The starting design is a 75-residue, four-helix minibinder set against a LivG-like ABC transporter ATP-binding protein from Profftella, possibly a single domain of it. All structures and outcomes here are computed, and every statement about binding rests on a prediction rather than a measurement.

Target sequence: MTSILKIFNVTKCLNNFLVINNVNFSLKRGEILGITGNNESGKTILARIISGFIIQDKGDIFFQKKIINSFLPFKRVKLGIIHIFQNKNLFNNLSVLDNVTISILFGSNDNINLIYSRQKAFEYLKFVGLQKFFNSKINTLTRLNKQKLKLAKAFGAKPKIILLDEIMSGLNKIEVLKLAKIIEKIRNLDISILFIDKNFSAIKILVDRLLVLYRGNKIADDFPKKILSDKILLNKLS

Starting design: MSKKKITAKELAELLLNADKDPKSFLEAIKQLRNMPEDEAERLLGKAYGELIKYFDTEDEAYDFFHEFLIFLPPN

Co-folded model of the target and the binder:
Amino acid sequence: MTSILKIFNVTKCLNNFLVINNVNFSLKRGEILGITGNNESGKTILARIISGFIIQDKGDIFFQKKIINSFLPFKRVKLGIIHIFQNKNLFNNLSVLDNVTISILFGSNDNINLIYSRQKAFEYLKFVGLQKFFNSKINTLTRLNKQKLKLAKAFGAKPKIILLDEIMSGLNKIEVLKLAKIIEKIRNLDISILFIDKNFSAIKILVDRLLVLYRGNKIADDFPKKILSDKILLNKLS
Amino acid sequence: MSKKKITAKELAELLLNADKDPKSFLEAIKQLRNMPEDEAERLLGKAYGELIKYFDTEDEAYDFFHEFLIFLPPN
């Protein structure tokens, strides 16, 4: 059983507050690991530590058995650690297809061929179910379709780990199911996923294991069904 | 003769205006690809520090900056 990411004894203090307290976990290759907790749990800080925007005070981060503690965000993205959450797109005046084409054209050293990049971009759009919107502008997309576009653009970076940070926020139940199906397809490409979210409907259908963070502590690591039936843990999630 | 080195402030401004001036943005990407990796990493860190000033929250600045990093090639 091979882990792709290991968080070992990670601790972080901000302004004299212990915001992450000796947290340990591993992400297995091809696993969807859920991380849930309330707004003060430390989920955001932990995601930023993994992506390299915050450097932990103690502990180690291993990627494919190598310590990456000193790697800044640029280097972690180049390793294939991609963080996706509610962001604004850079090229709102270009088409959906053009946005993905640019990520492929400039995200690879091997390919400067515009025709190939556009063909590949269309394949990624089909994969996420956006092929009908290829000529649309970004600002005309629904929230669900904007999230699908972020996933399609990430493929240009050749991800090995995707951190999905509250990607279900603002989606209704039907939209959650649609996005969850796409996320499951992505994992089947041997991509490992940290699913950082509070949406229990999505957690139930996607997540292999669920961690519960509470005030910077990992207080549970179990199957989602067991955690979501535990009234004591559920009270700490609200 | 071309100007030689993009500053962190100039890079931050190019990122903020990428939608309006994609040619300058793409040229900045090319410069970053041609730098030594440690120099590029330091420049990007300083550019992020300049970017924070233009956003209402650090989460928005982080999200914006991370999308740009996706355009940089793997090692």

The binder's fourth helix makes most of the contacts, lying across target Phe53, His83, Phe85 and Leu90. Its first two helices meet target Phe91 and Phe106, and its third rests by target Leu72, Phe74 and Lys75. Each variant is compared with the working design, the best one so far.

## Variant 1

What happens when binder Gly45, in helix 3, is changed to Glu?

Result: The edit is predicted to stabilize the complex and enters the working design. Glycine has no side chain and makes no steady contact, whereas glutamate packs against target Leu72. Binder Arg33 also reaches target Phe106, though the binder's tail loses hydrogen bonds. The added packing may help, as may glutamate's greater preference for helices.

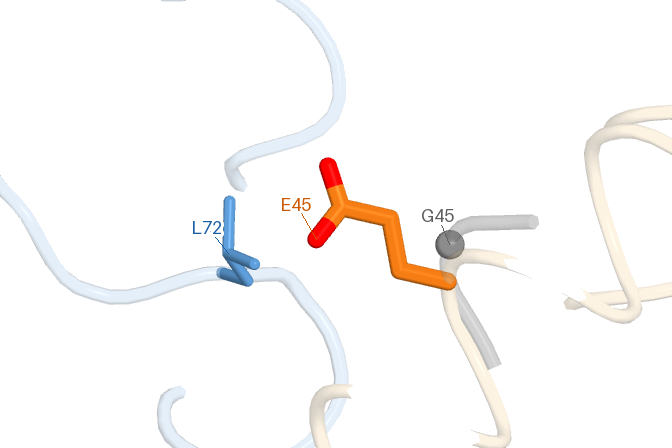
Gly45 to Glu beside target Leu72, with the old side chain in gray, the new one in orange and target residues in blue. Here and below, any dashes link polar atoms that lie close in one sampled model; a bond that most other predictions lack is treated as absent in the text.

## Variant 2

How does binder Glu60 to Ala, in helix 4, fare?

Result: Predicted stability is essentially unchanged, so Glu60 stays. The glutamate only grazes target Lys88, and alanine has no lasting contact, suggesting that this charge contributes little.

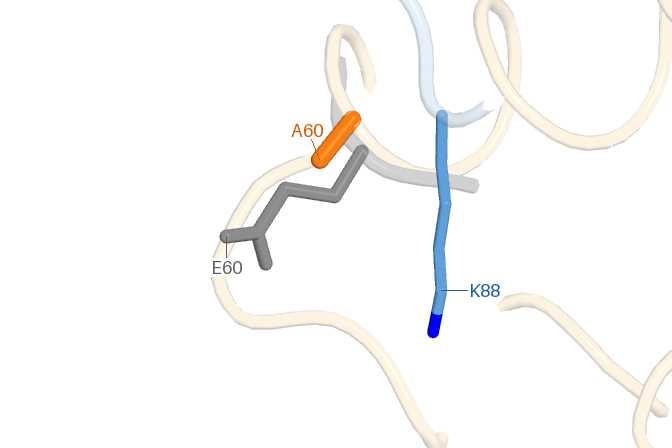
Glu60 to Ala with target Lys88.

## Variant 3

What follows from pairing Asp59 to Glu with Asp63 to Tyr in binder helix 4?

Result: The pair makes no appreciable difference to predicted stability and is set aside. Glu59 preserves the salt bridge to target Arg48. Tyr63 lies against target Phe85, as the aspartate does, and adds a backbone hydrogen bond to target Asn87. The main partners are retained, which may explain the tie.

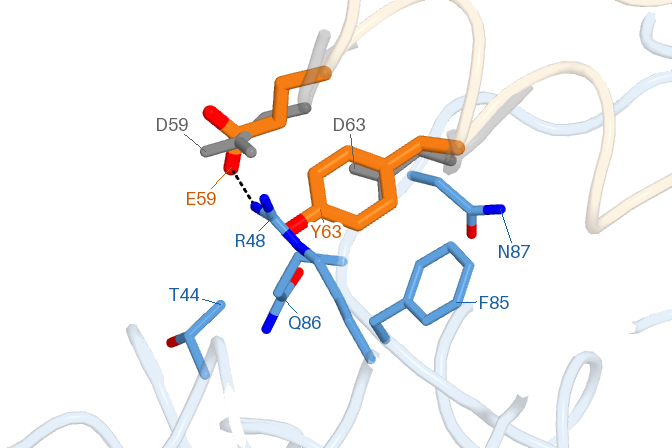
Asp59 to Glu and Asp63 to Tyr near target Arg48, Phe85 and Asn87.

## Variant 4

What is the effect of binder Ile29 to Leu, in helix 2, together with Phe71 to Ala, in helix 4?

Result: The complex is predicted to be about as stable as before, and neither edit is kept. Leu29 gives up isoleucine's contact with target Phe106. Phe71 nestles among target Leu90, Phe91, Ile102 and Ser103, while alanine merely brushes Ser103. The contacts do not explain why losing this much packing costs so little.

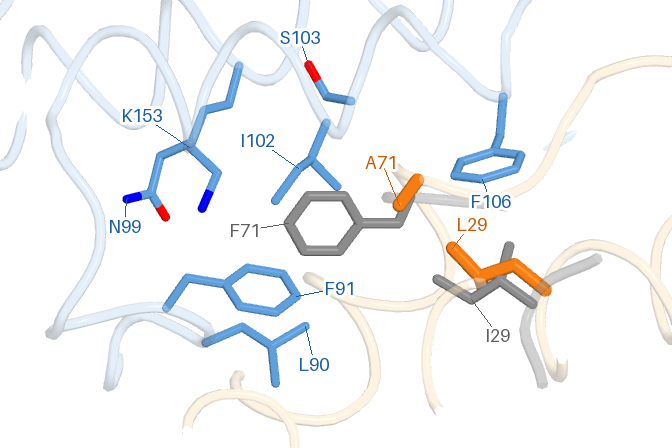
Ile29 to Leu and Phe71 to Ala with target Leu90, Phe91, Ile102, Ser103 and Phe106.

## Variant 5

How does the complex respond to binder Glu41 to Ile, in helix 3?

Result: This edit is predicted to destabilize it severely and is dropped. Glu41 hydrogen-bonds to the backbone of target Leu72, forms a salt bridge with target Lys75 and packs against both, as well as target Phe74. The variant cannot be placed reliably on the target, so its contacts are unknown. Isoleucine's side chain can make neither polar interaction, a likely cause of the loss.

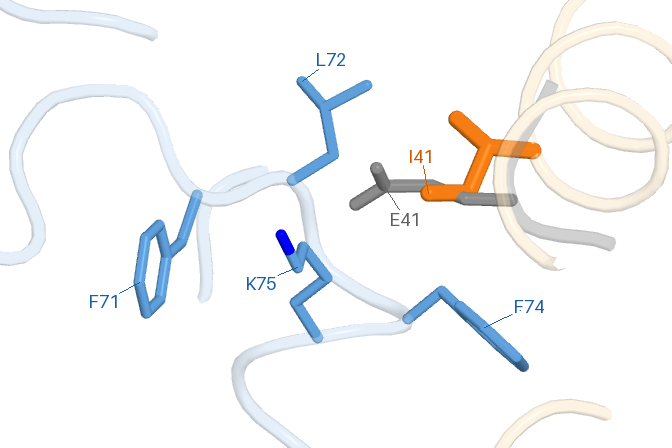
Glu41 to Ile with target Leu72, Phe74 and Lys75.

## Variant 6

What does binder Asp59 to Trp do in helix 4?

Result: It leaves predicted stability about level, and Asp59 remains. The salt bridge to target Arg48 gives way to packing on Arg48 and target Ile54. The broad ring may compensate for the lost charge pair.

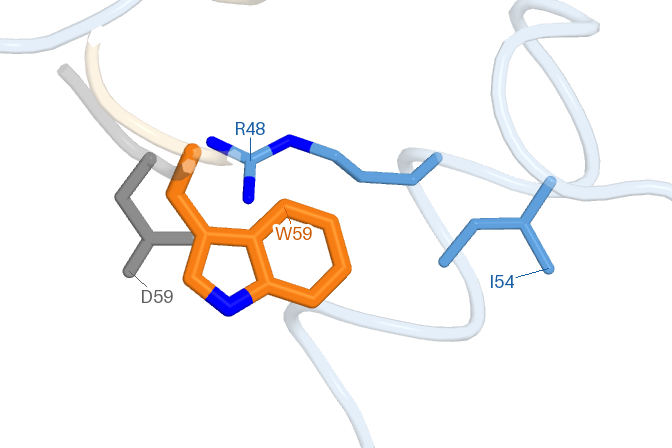
Asp59 to Trp with target Arg48 and Ile54.

## Variant 7

What if binder Glu45, in helix 3, becomes Trp?

Result: The prediction is neither clearly better nor worse, so Glu45 is retained. Tryptophan keeps the contact with target Leu72 and extends to target Phe53 and Pro73, but binder Leu69 loses Phe53 and other contacts lapse. Since two such different residues perform alike, having a side chain that reaches Leu72 may matter more than its charge.

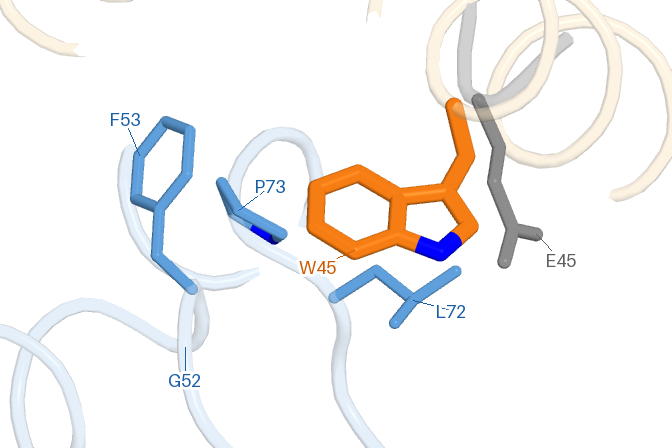
Glu45 to Trp with target Phe53, Leu72 and Pro73.

## Variant 8

What comes of changing binder Phe65 to Glu in helix 4?

Result: Destabilization is predicted, and the working design keeps Phe65. Its ring packs against target Phe53, whereas glutamate finds no steady partner. Binder Ile70 also loses target Ile82. A charged side chain probably suits this aromatic surface poorly.

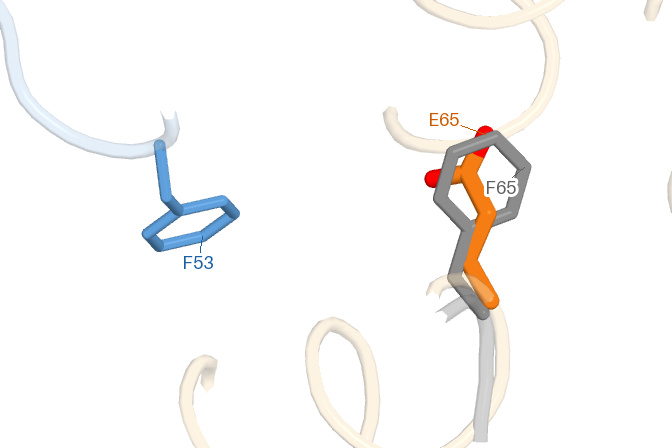
Phe65 to Glu with target Phe53.

## Variant 9

How does Asn75 to His, at the binder's C-terminus, turn out?

Result: No real shift in stability is predicted, and the edit is not adopted. Asparagine only skims target Lys78 and Asn109. Histidine packs on Lys78, and their backbones share a hydrogen bond, but contacts at a potentially mobile chain end may be worth little.

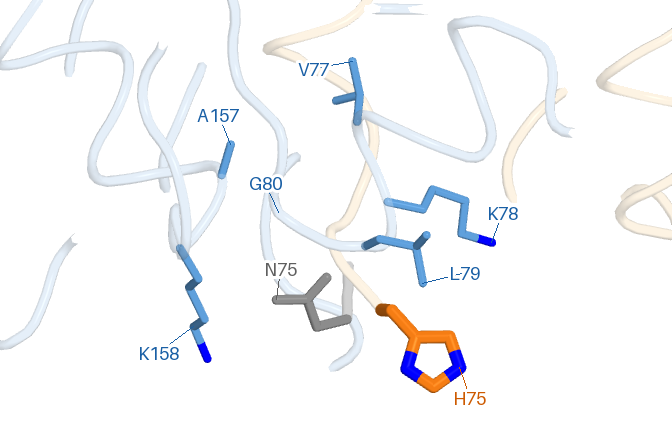
Asn75 to His near target Val77, Lys78 and Ala157.

## Variant 10

What is expected from binder Asp19 to Glu, in helix 1?

Result: Computed stability holds roughly steady, so Asp19 stays. Both acids pack on target Phe91, Asn92 and Asn93 and hydrogen-bond to the backbones of those asparagines. Glutamate loses a further hydrogen bond to Asn93, but this loop appears to accept either length.

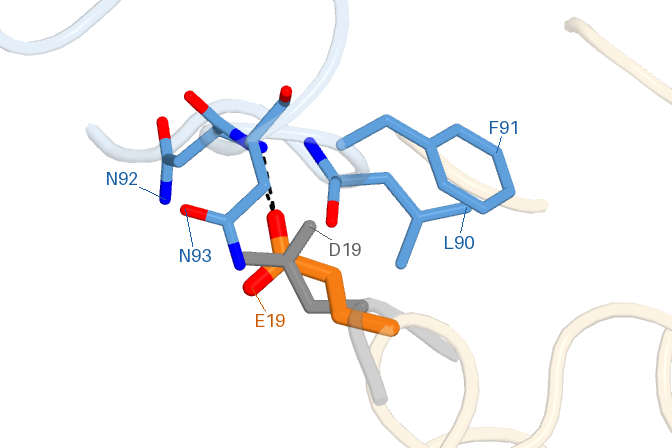
Asp19 to Glu with target Phe91, Asn92 and Asn93.

## Variant 11

Where does binder Pro22 to Leu, in helix 2, lead?

Result: A more stable complex is predicted, and Leu22 is carried forward. In the working design, proline makes only glancing contact with target Phe91, while leucine packs against the ring. The longer hydrophobic side chain plausibly covers this nonpolar surface better. Elsewhere, binder Asp63 gains a hydrogen bond to the backbone of target Asn87, and binder Glu67 loses its salt bridge to target Lys150.

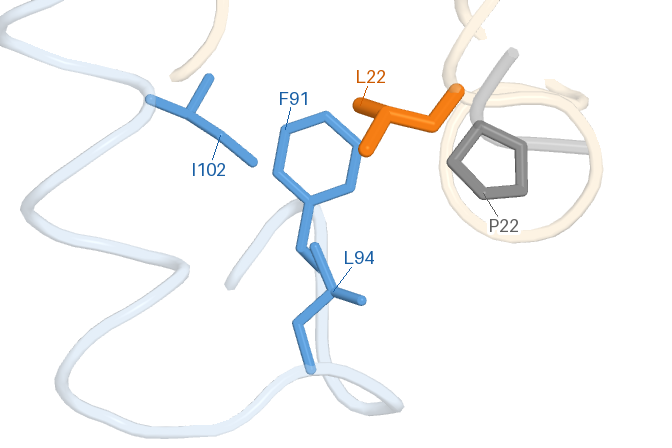
Pro22 to Leu with target Phe91, Leu94 and Ile102.

## Variant 12

What happens with binder Phe25 to Leu, in helix 2, plus Pro74 to Asp, at the end of helix 4?

Result: Together they are predicted to destabilize the complex sharply, and both are discarded. Phe25 covers target Leu90 and Phe91, but leucine reaches only Phe91. Position 74 touches the target lightly either way, proline at Lys78 and Ala157, aspartate at Lys78, Phe106 and Asn109. Binder helix 3 also loses contacts with target Phe74 and Lys75. Reduced packing or the new charge could be responsible, and this variant cannot separate them.

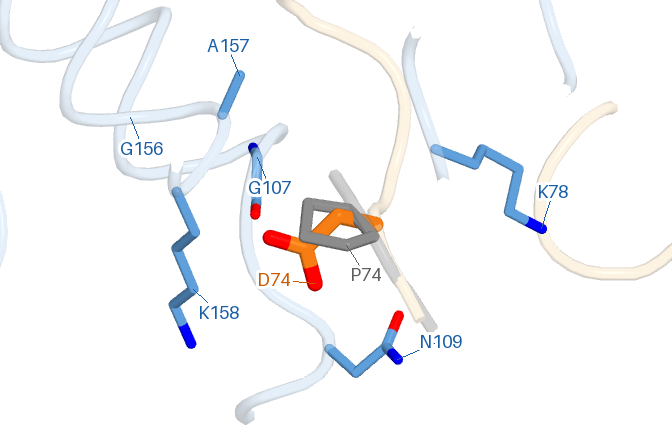
Pro74 to Asp near target Lys78, Asn109 and Ala157.

## Variant 13

How do binder Asp19 to Asn, in helix 1, and Leu72 to Phe, in helix 4, fare together?

Result: The prediction is a large loss of stability, so neither is kept. Asn19 still touches target Phe91, but trades aspartate's hydrogen bonds with target Asn93 for one to the backbone of target Asn92. Binder Phe72 packs on target Phe74, as leucine does. Neutralizing position 19 may weaken its hold on the loop, or the larger ring may fit poorly, but neither edit is tested alone.

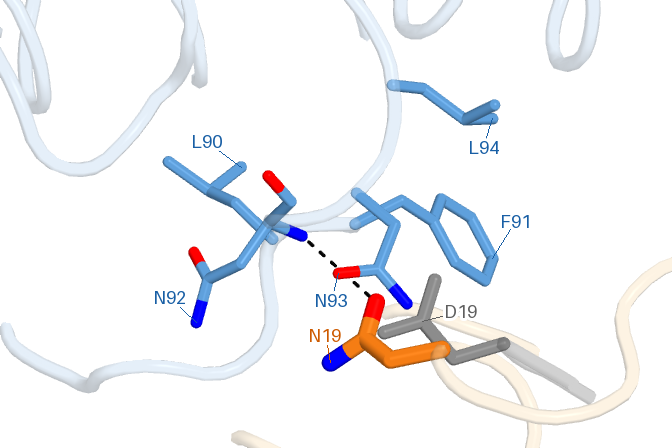
Asp19 to Asn with target Phe91, Asn92 and Asn93.

## Variant 14

What results from Asp63 to Glu combined with Pro73 to Ala in binder helix 4?

Result: The combination is predicted to stabilize the complex, and both edits join the working design. Asp63 contacts target Gln86, Asn87 and Lys88, whereas the longer glutamate forms a salt bridge with target Arg48 and packs on target Phe85 and Asn87. Proline at 73 has only faint contacts, while alanine settles against target Ala157. The charge pair or a less constrained helix end could help, so the credit belongs to the pair.

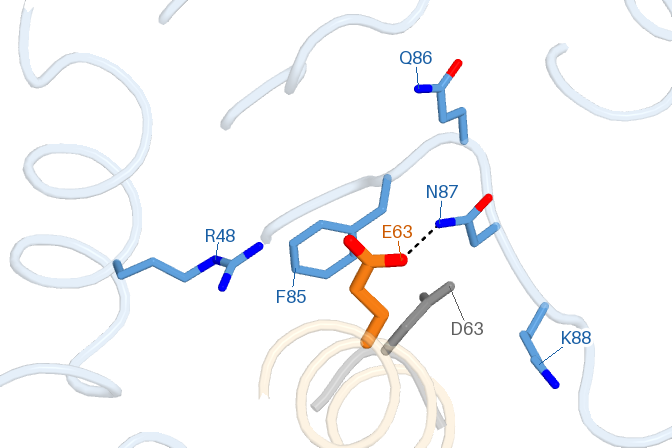
Asp63 to Glu with target Arg48, Phe85, Asn87 and Lys88.

## Variant 15

What does binder Pro74 to Ser do at the end of helix 4?

Result: Serine is predicted to stabilize the complex and is kept. Proline rests on target Lys78, whereas serine packs on target Gly156 and hydrogen-bonds to the backbone of target Ala157. Binder Asn75 gains hydrogen bonds to the backbones of target Ile102 and Leu105. A small, uncharged hydrogen-bond donor may let the tail settle here, which proline and the aspartate tried earlier may not allow.

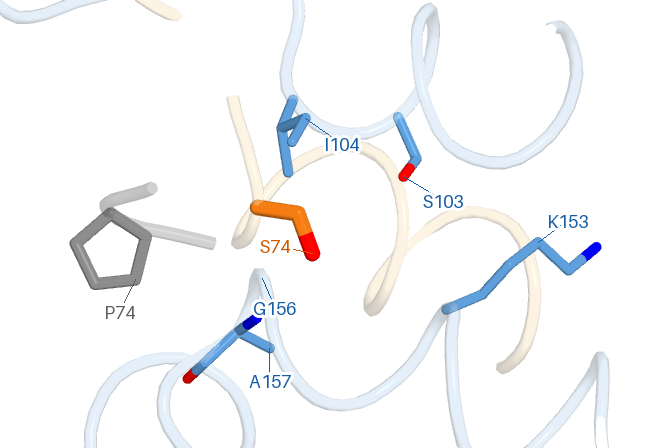
Pro74 to Ser near target Gly156 and Ala157, with the old binder laid onto the new pose.

## The final design

The best design overall carries Pro22 to Leu, Gly45 to Glu, Asp63 to Glu, Pro73 to Ala and Pro74 to Ser. Its complex is predicted to be far more stable than the starting one, with a confidently modelled interface.

Final design: MSKKKITAKELAELLLNADKDLKSFLEAIKQLRNMPEDEAERLLEKAYGELIKYFDTEDEAYEFFHEFLIFLASN

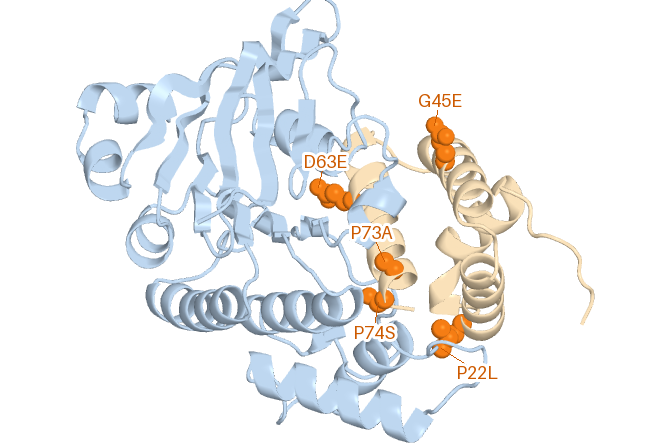
The whole final complex, with the target in pale blue, the binder in pale orange and side chains that differ from the start as orange spheres.

## What this target wants

The predictions favor hydrophobic cover for the target's aromatic residues, notably binder Leu22 on target Phe91 and binder Phe65 on target Phe53. Binder Tyr62, His66 and Glu67 contact target Ser51, His83 and Asn87 at both start and finish, though they are never varied.

Among polar positions, the predictions favor glutamate at binder 41, beside target Leu72 and Lys75, and serine at binder 74, by target Gly156 and Ala157. Either acid serves at binder 19, and glutamate or tryptophan is preferred to glycine at 45. Binder Glu63 and Ala73 are supported only together, and the Glu63 salt bridge is absent from the final model. Binder positions 59, 60 and 75 tolerate the edits tried.

The predictions argue against isoleucine at binder 41, glutamate at 65, and the pairings of Leu25 with Asp74 and Asn19 with Phe72. Extra bulk or contact alone does not ensure a predicted gain.